# Side-chain swaps in a minibinder against a Bacillota nucleotide kinase

The binder covers a mixed surface on this nucleotide kinase from Bacillota: a hydrophobic patch bordered by aspartates, a loop presenting histidine and phenylalanine, and an arginine-bearing stretch of loop and helix.

Target sequence: MKPLIFLNGPMGVGKSTVATILQQKFDRCAYLDGDWCYQVHPFRVTEESKALIIHNIAHLLDGYLRSPDVDLILFSWVMNKREIRNAVLSRMTERGKCLFVTLTASEETLRERFQKDIAAGLRTQDGFERALSYLPDYQADFGGLKLITDGRSPEECAETILNYIVSHRED

Starting minibinder, 73 residues: QVSLQSASSSDELYEAFLELLEAAISAGDSEGARDVVRKYRQIVKDDMGAAALFDPAAEERSEEEERRRRRRR

A model of the two together, with the target as the first chain:
């Protein structure tokens, strides 16, 4: 079965940077960022919008799993509740070798990273407060690899995840 | 005085985005226009992205904004 890596963690922890680096280390590797599966204006939180994003993610992951042009899939999303990941898995009709990776950081490190991005105009104080509000949820056990990113470069994080994938993708 | 970072609602953020983008286009500043788009997309992703759909605080703000839209229409 094709490896399907669930790359979890709060915003600001570096998921997309690490995923992009990691993607370059594999041949025929797809990367899906869950946040790009819902681009609707105006932003509305309804049962229909929740169902739509879960449907879109599951549909795209199924497509990658079926395609002969794709051998490995990276999927990144903020999944701070197990129910979010479970909703995606329950909607999928294809089967992958699911590997779970959670990137986390201390509050201090997250603050440093966010303040840099705020100073660069890329993020907001409200976005930081939201990321901080999610951080306690990541004390829970999501299974698989938990990687504390404090003091590690994105390249070091990608190498650790690469080694995890290579060690577990067969069984 | 127009800033993506000081918007207090999704409607304010979108209007700030349009104003900044129009200013960059009018100035012939293609790099500035791309920068405005990149910043807007990142802020939306953090505050109004897919993960926010499962956040009760974002749901409450979304409901309040929808009530304001109904009154204006």
């Amino acid at each position: 079965m094709k490896p399907l890596i669930f790359l979890n963690g709060p915003m600001g922890v570096g998921k997309s940077t690490v995923a992009t680096i990691l993607q370059q280390k594999f041949d025929r590797c797809a990367y899906l960022d869950g946040d790009w599966c819902y681009q609707v204006h105006p932003f509305r939180v309804t049962e229909e919008s929740k169902a739509l994003i879960i449907h879109n993610i599951a549909h795209l992951l199924d497509g990658y799993l079926r395609s002969p042009d794709v051998d490995l899939i990276l999927f990144s999303w903020v999944m701070n509740k197990r129910e979010i990941r479970n909703a995606v898995l329950s909607r999928m009709t294809e089967r992958g070798k699911c590997l779970f990776v959670t990137l986390t950081a201390s509050e201090e490190t997250l603050r440093e990273r966010f303040q840099k991005d705020i100073a660069a105009g890329l993020r907001t104080q409200d976005g930081f407060e939201r990321a901080l509000s999610y951080l306690p949820d990541y004390q829970a056990d999501f299974g698989g690899l938990k990687l504390i990113t404090d003091g590690r470069s994105p390249e070091e994080c990608a190498e650790t995840i690469l080694n995890y994938i290579v060690s577990h993708r067969e069984d | 005085q127009v800033s993506l970072q000081s918007a207090s609602s999704s409607d304010e953020l979108y209007e700030a985005f349009l104003e900044l983008l129009e200013a960059a286009i009018s100035a012939g500043d293609s790099e500035g226009a791309r920068d405005v788009v990149r910043k807007y997309r990142q802020i939306v992703k953090d505050d109004m992205g897919a993960a926010a759909l499962f956040d009760p605080a974002a749901e409450e703000r979304s409901e309040e904004e929808e009530r304001r839209r109904r009154r204006r229409r």

All structures and binding outcomes here are computed predictions, and none has been measured.

## Step 1: L53A/A58V

Binder Leu53, in helix 3, lies against target Tyr38, Phe43, Val45, Ser49 and Ile53. Binder Ala58, in helix 4, grazes target Val45 and Arg130. When L53A/A58V enters the starting design, predicted binding improves, and both swaps are kept.

Ala53 retains only target Val45, while Val58 reaches target Phe43. Valine may replace some of the lost hydrophobic cover, though neither swap is tested alone.

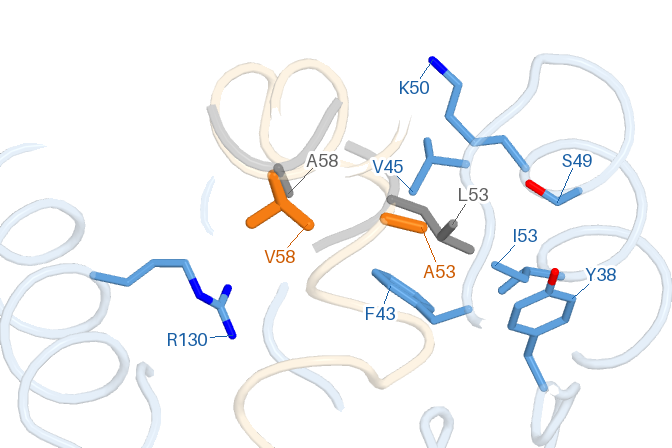
L53A/A58V near target Phe43, Val45 and Ile53, with old side chains gray, new ones orange and target residues blue. Throughout, dashed lines are the polar contacts of just the one model drawn; the discussion ignores those that don't recur across predictions.

## Step 2: Q5H/M48L

Binder Gln5, in a loop, hydrogen-bonds to the backbone of target Ile118 and Arg123 and touches Gly121. Binder Met48, in helix 2, meets target Phe43. The predicted consequence of Q5H/M48L is greatly weakened binding, and the pair is dropped.

The binder can no longer be placed reliably. Histidine may miss the bonds made by glutamine's flexible amide, but Leu48 could also be responsible.

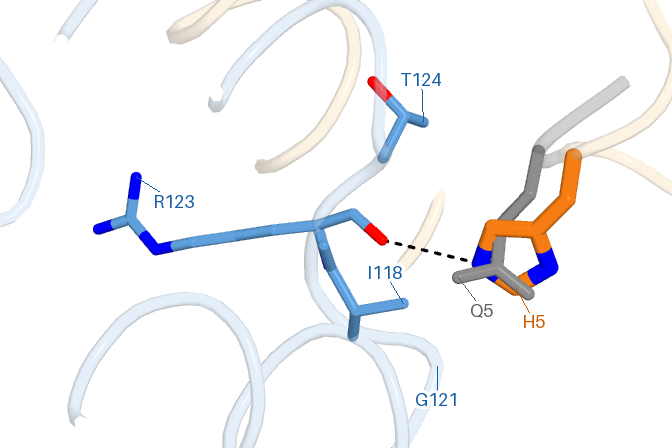
Q5H beside target Ile118, Gly121, Arg123 and Thr124.

## Step 3: E59K/S62Q

In helix 4, binder Glu59 touches target Val45, pairs with Lys50 and sits near Glu47. Binder Ser62 touches target Val45 and hydrogen-bonds to its backbone. In summary, E59K/S62Q moves predicted binding in no clear direction and is not kept.

Both new residues touch target Val45, and Gln62 preserves the hydrogen bond while reaching target Arg44. Losing the salt bridge may be offset by relief from acidic repulsion.

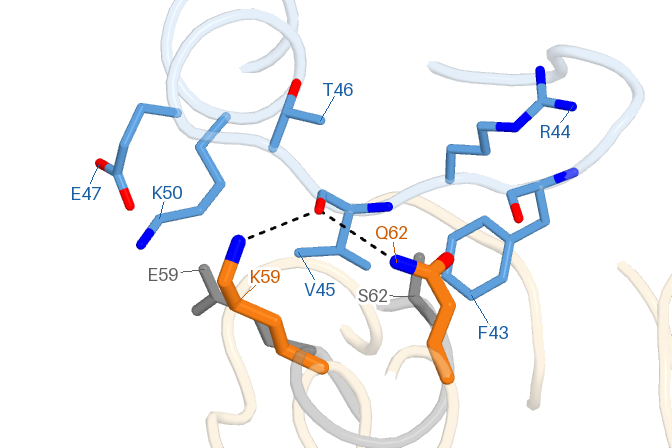
E59K/S62Q with target Arg44, Val45, Glu47 and Lys50.

## Step 4: Q42R

Binder Gln42, in helix 2, rests on target Leu122. Predicted affinity after Q42R is essentially unchanged, so glutamine stays.

Arg42 keeps that contact and forms a salt bridge with target Asp117, but also approaches the target's positive Arg123. Attraction and repulsion plausibly cancel.

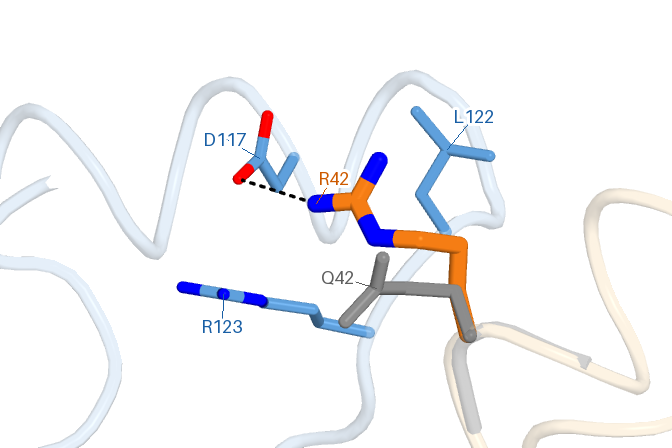
Q42R among target Asp117, Leu122 and Arg123.

## Step 5: Q5W/A50K

Binder Gln5 bonds to the target backbone at Ile118 and Arg123. Binder Ala50, in helix 3, touches target Ile53 and Trp77, and its backbone bonds to target Asp35. When Q5W/A50K is introduced into the best design so far, modelled binding weakens sharply, and both swaps are discarded.

No dependable bound arrangement emerges. Tryptophan lacks glutamine's amide, and lysine brings length and charge to a hydrophobic spot, so either could disrupt the fit.

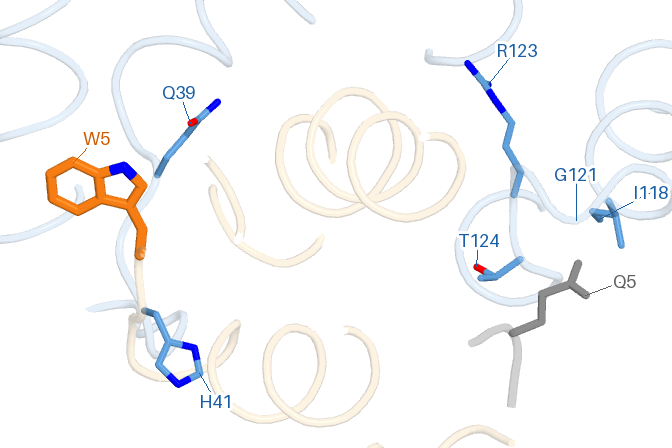
Q5W laid onto the earlier design's pose, near target His41, Ile118 and Arg123.

## Step 6: E12D/A51S

Binder Glu12, in helix 1, has no lasting target contact. Binder Ala51, in helix 3, touches target Trp77 and bonds through its backbone to target Asp35. The computed consequence of E12D/A51S is preserved binding, and the pair is not adopted.

Asp12 also stays off the interface. Ser51 adds a hydrogen bond to target Asp35 and contact with Val78. The new bond may merely repay the cost of taking a hydroxyl out of water.

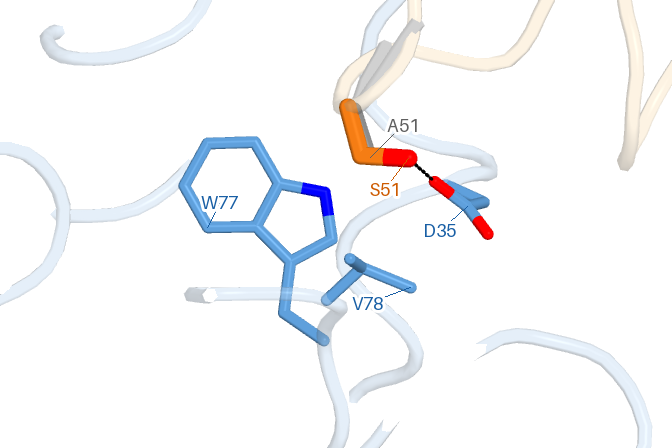
A51S with target Asp35, Trp77 and Val78.

## Step 7: M48Y

Binder Met48 leans on target Phe43. For M48Y, the direction of predicted binding is upward, and the swap carries forward.

Tyr48 meets the same phenylalanine, and its hydroxyl-bearing ring may fit there better than a flexible methionine. Neighbors also adjust: binder Lys45 gains target Trp36 and binder Ala51 gains target Val78, while the backbone bonds from binder Ala50 and Ala51 to target Asp35 disappear.

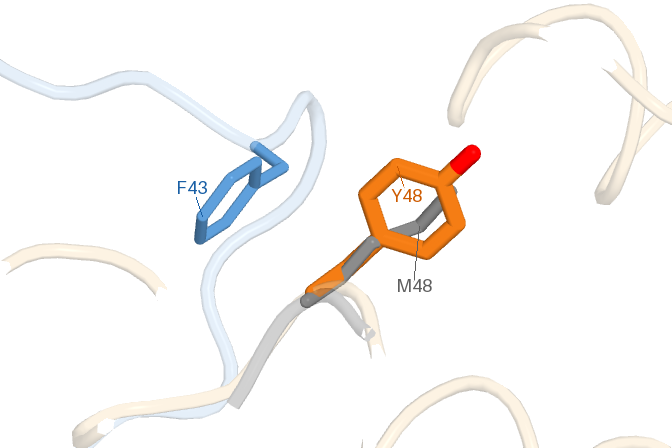
M48Y beside target Phe43.

## Step 8: S6K/Q42R

Binder Ser6, in a loop, has no regular target partner, and binder Gln42 touches target Leu122. Expected affinity after S6K/Q42R is improved, making this the best design so far.

Arg42 again pairs with target Asp117 near Arg123, and binder Ala51 regains its backbone bond to target Asp35. Lys6 finds no steady partner. Since Q42R alone is neutral in step 4, Lys6 or the combination with Tyr48 may matter, but the contacts do not settle it.

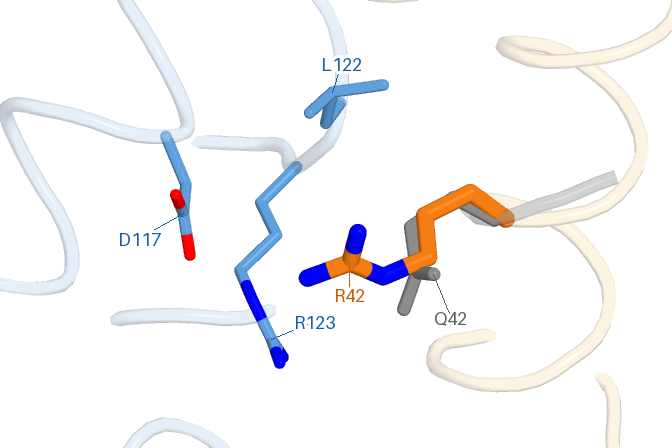
Q42R with target Asp117, Leu122 and Arg123.

## Step 9: R42L

Binder Arg42 bridges to target Asp117, touches Leu122 and lies near Arg123. When R42L is introduced, predicted binding is left essentially unchanged, and arginine remains.

Leu42 keeps only the contact with target Leu122, while binder Ser10 picks up target Phe43. Glutamine, arginine and leucine all reach Leu122, and the charge at this position appears to add little overall.

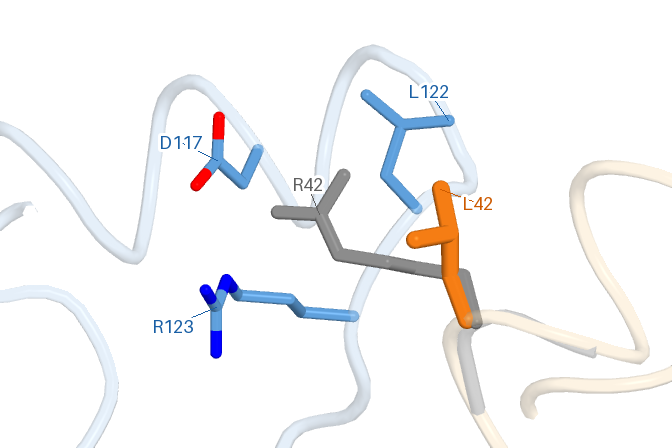
R42L beside target Asp117, Leu122 and Arg123.

## Step 10: A52Q/F54G

In helix 3, binder Ala52 only skims target Phe43 and Arg130, whereas binder Phe54 nestles among target Lys50, Ile53, Ile54, Trp77 and Ile84. The modelled consequence of A52Q/F54G is much weaker binding, and neither swap is kept.

The binder's placement becomes uncertain. Glycine removes the ring from a hydrophobic pocket and tends to loosen helices, making it the likelier cause, although Gln52 may contribute.

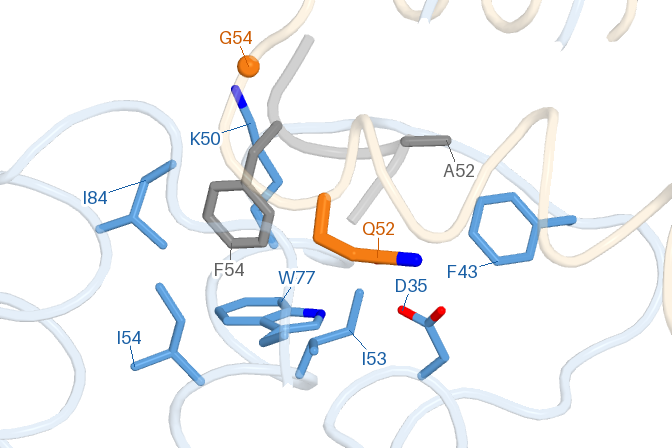
A52Q/F54G with target Phe43, Ile53, Ile54, Trp77 and Ile84.

## Step 11: A53Y/E59I

Binder Ala53 and Glu59 both touch target Val45, and Glu59 also pairs with target Lys50. With A53Y/E59I, predicted binding heads steeply downward, so the pair is set aside.

Tyr53 spreads across target Val45, Ser49, Lys50 and Ile53, while Ile59 hardly reaches the target. Binder Ala50 loses target Ile53, and binder Ala51 loses its bond to target Asp35. The bulky ring may displace helix 3. The salt bridge goes too, though step 3 tolerates that loss.

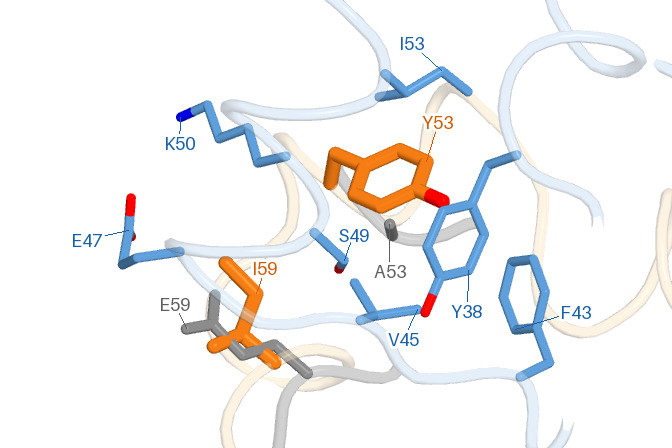
A53Y/E59I among target Val45, Glu47, Ser49, Lys50 and Ile53.

## Step 12: Y14H/Y48D

Binder Tyr14, in helix 1, lies against target His41, and binder Tyr48 against target Phe43. Computed affinity after Y14H/Y48D is greatly reduced, and both tyrosines stay.

The prediction yields no trustworthy complex. A short, charged aspartate is probably a poor partner for phenylalanine, but its effect cannot be separated from that of His14.

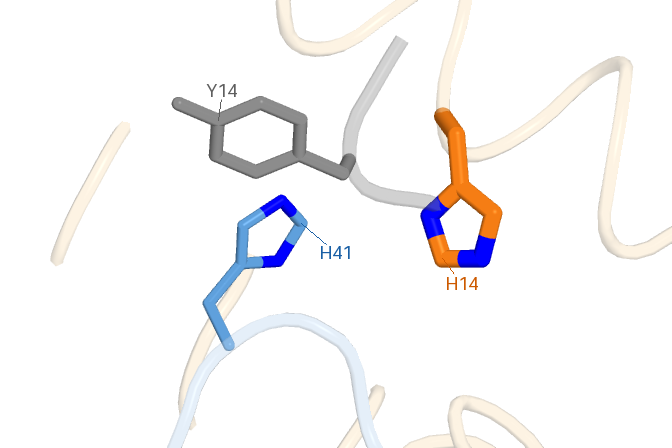
Y14H laid onto the earlier design's pose, beside target His41.

## Step 13: Y14H/R41K

Binder Tyr14 contacts target His41, while binder Arg41, in helix 2, just brushes target Trp36. When Y14H/R41K is introduced, predicted binding weakens, and the swaps are dropped.

His14 still meets target His41, but binder Lys41 has no stable contact. Binder Arg42 loses its salt bridge, and binder Gln5 trades its bond to target Arg123 for a backbone bond with target Gln125. Either swap may shift how the binder sits. The milder loss suggests that Asp48 adds to the damage in step 12.

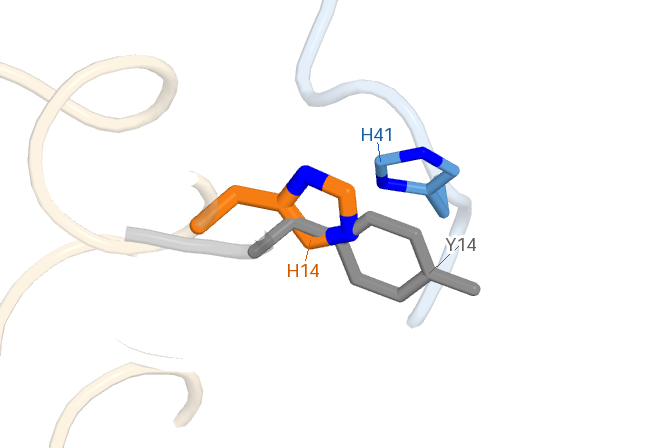
Y14H next to target His41.

## Step 14: Q5E/Y14R

Binder Gln5 bonds to the backbone of target Ile118 and Arg123, and binder Tyr14 rests on target His41. The expected consequence of Q5E/Y14R is severely weakened binding, and the pair is rejected.

Arg14 maintains contact with target His41, but Glu5 loses the hydrogen bonds and only grazes the target. Glutamate cannot donate to backbone carbonyls as glutamine can, which may explain the loss, though Arg14 could share the blame.

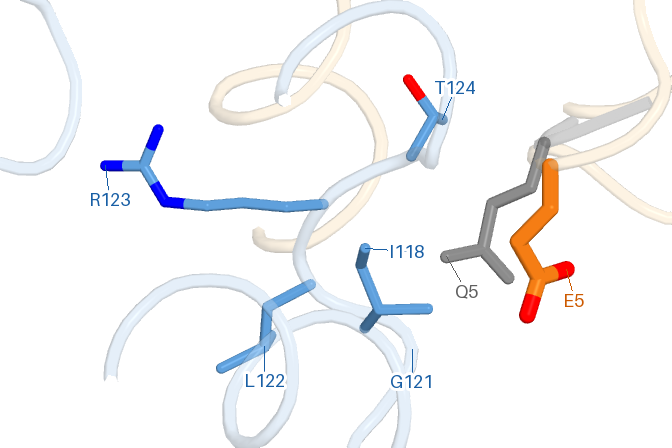
Q5E near target Ile118, Gly121, Arg123 and Thr124.

## Step 15: Y48F/A50V

Binder Tyr48 touches target Phe43, and binder Ala50 sits against target Ile53 and Trp77. For Y48F/A50V, the direction of modelled binding is sharply downward, and neither swap carries forward.

Phe48 retains target Phe43, while Val50 additionally meets target Asp35 and Tyr38. These extra contacts may reflect crowding by a branched side chain, although the missing tyrosine hydroxyl could also matter.

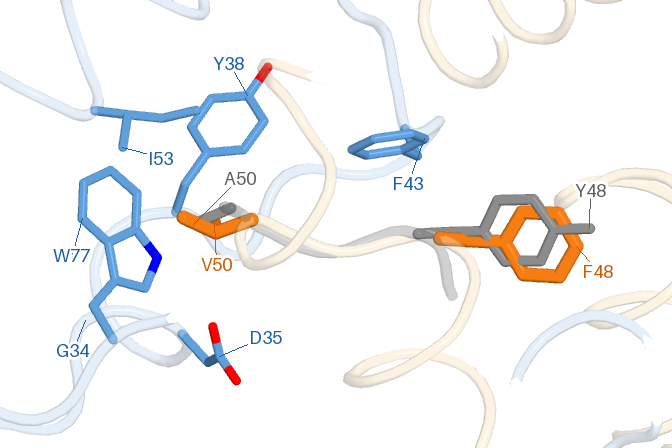
Y48F/A50V with target Asp35, Tyr38, Phe43, Ile53 and Trp77.

## The resulting design and what the target favors

The overall best design comes from step 8 and carries S6K/Q42R/M48Y/L53A/A58V. It is predicted to bind far better than the start, with a confidently modelled interface.

Final sequence: QVSLQKASSSDELYEAFLELLEAAISAGDSEGARDVVRKYRRIVKDDYGAAAAFDPAVEERSEEEERRRRRRR

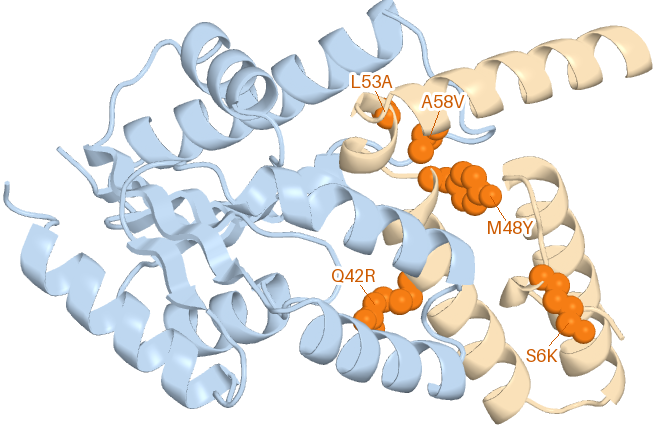
The whole final complex, with the target pale blue, the binder pale orange and side chains that differ from the start as orange spheres.

The predictions favor a hydrophobic center, with binder Phe54 in the pocket around target Ile53 and Trp77, and small residues at binder positions 50, 51 and 53. Binder Tyr48 and Val58 cover target Phe43, and binder Tyr14 meets target His41. Only Tyr48 has a benefit isolated by a single swap.

Around this center, the favored design uses the amide of binder Gln5 to hold the target backbone. Binder Lys45 pairs with target Asp33 and Asp35, binder Asp46 with target Arg123, and binder Glu66 with target Arg44, though these salt bridges go untested. Binder position 42 accepts varied side chains that reach target Leu122, and positions 59 and 62 together tolerate other polar residues.

Judging from paired swaps, the predictions disfavor replacing binder Gln5 or Tyr14, stripping the ring from position 54, placing an acid at 48, or adding bulk at 50 or 53, even when that bulk touches more of the target.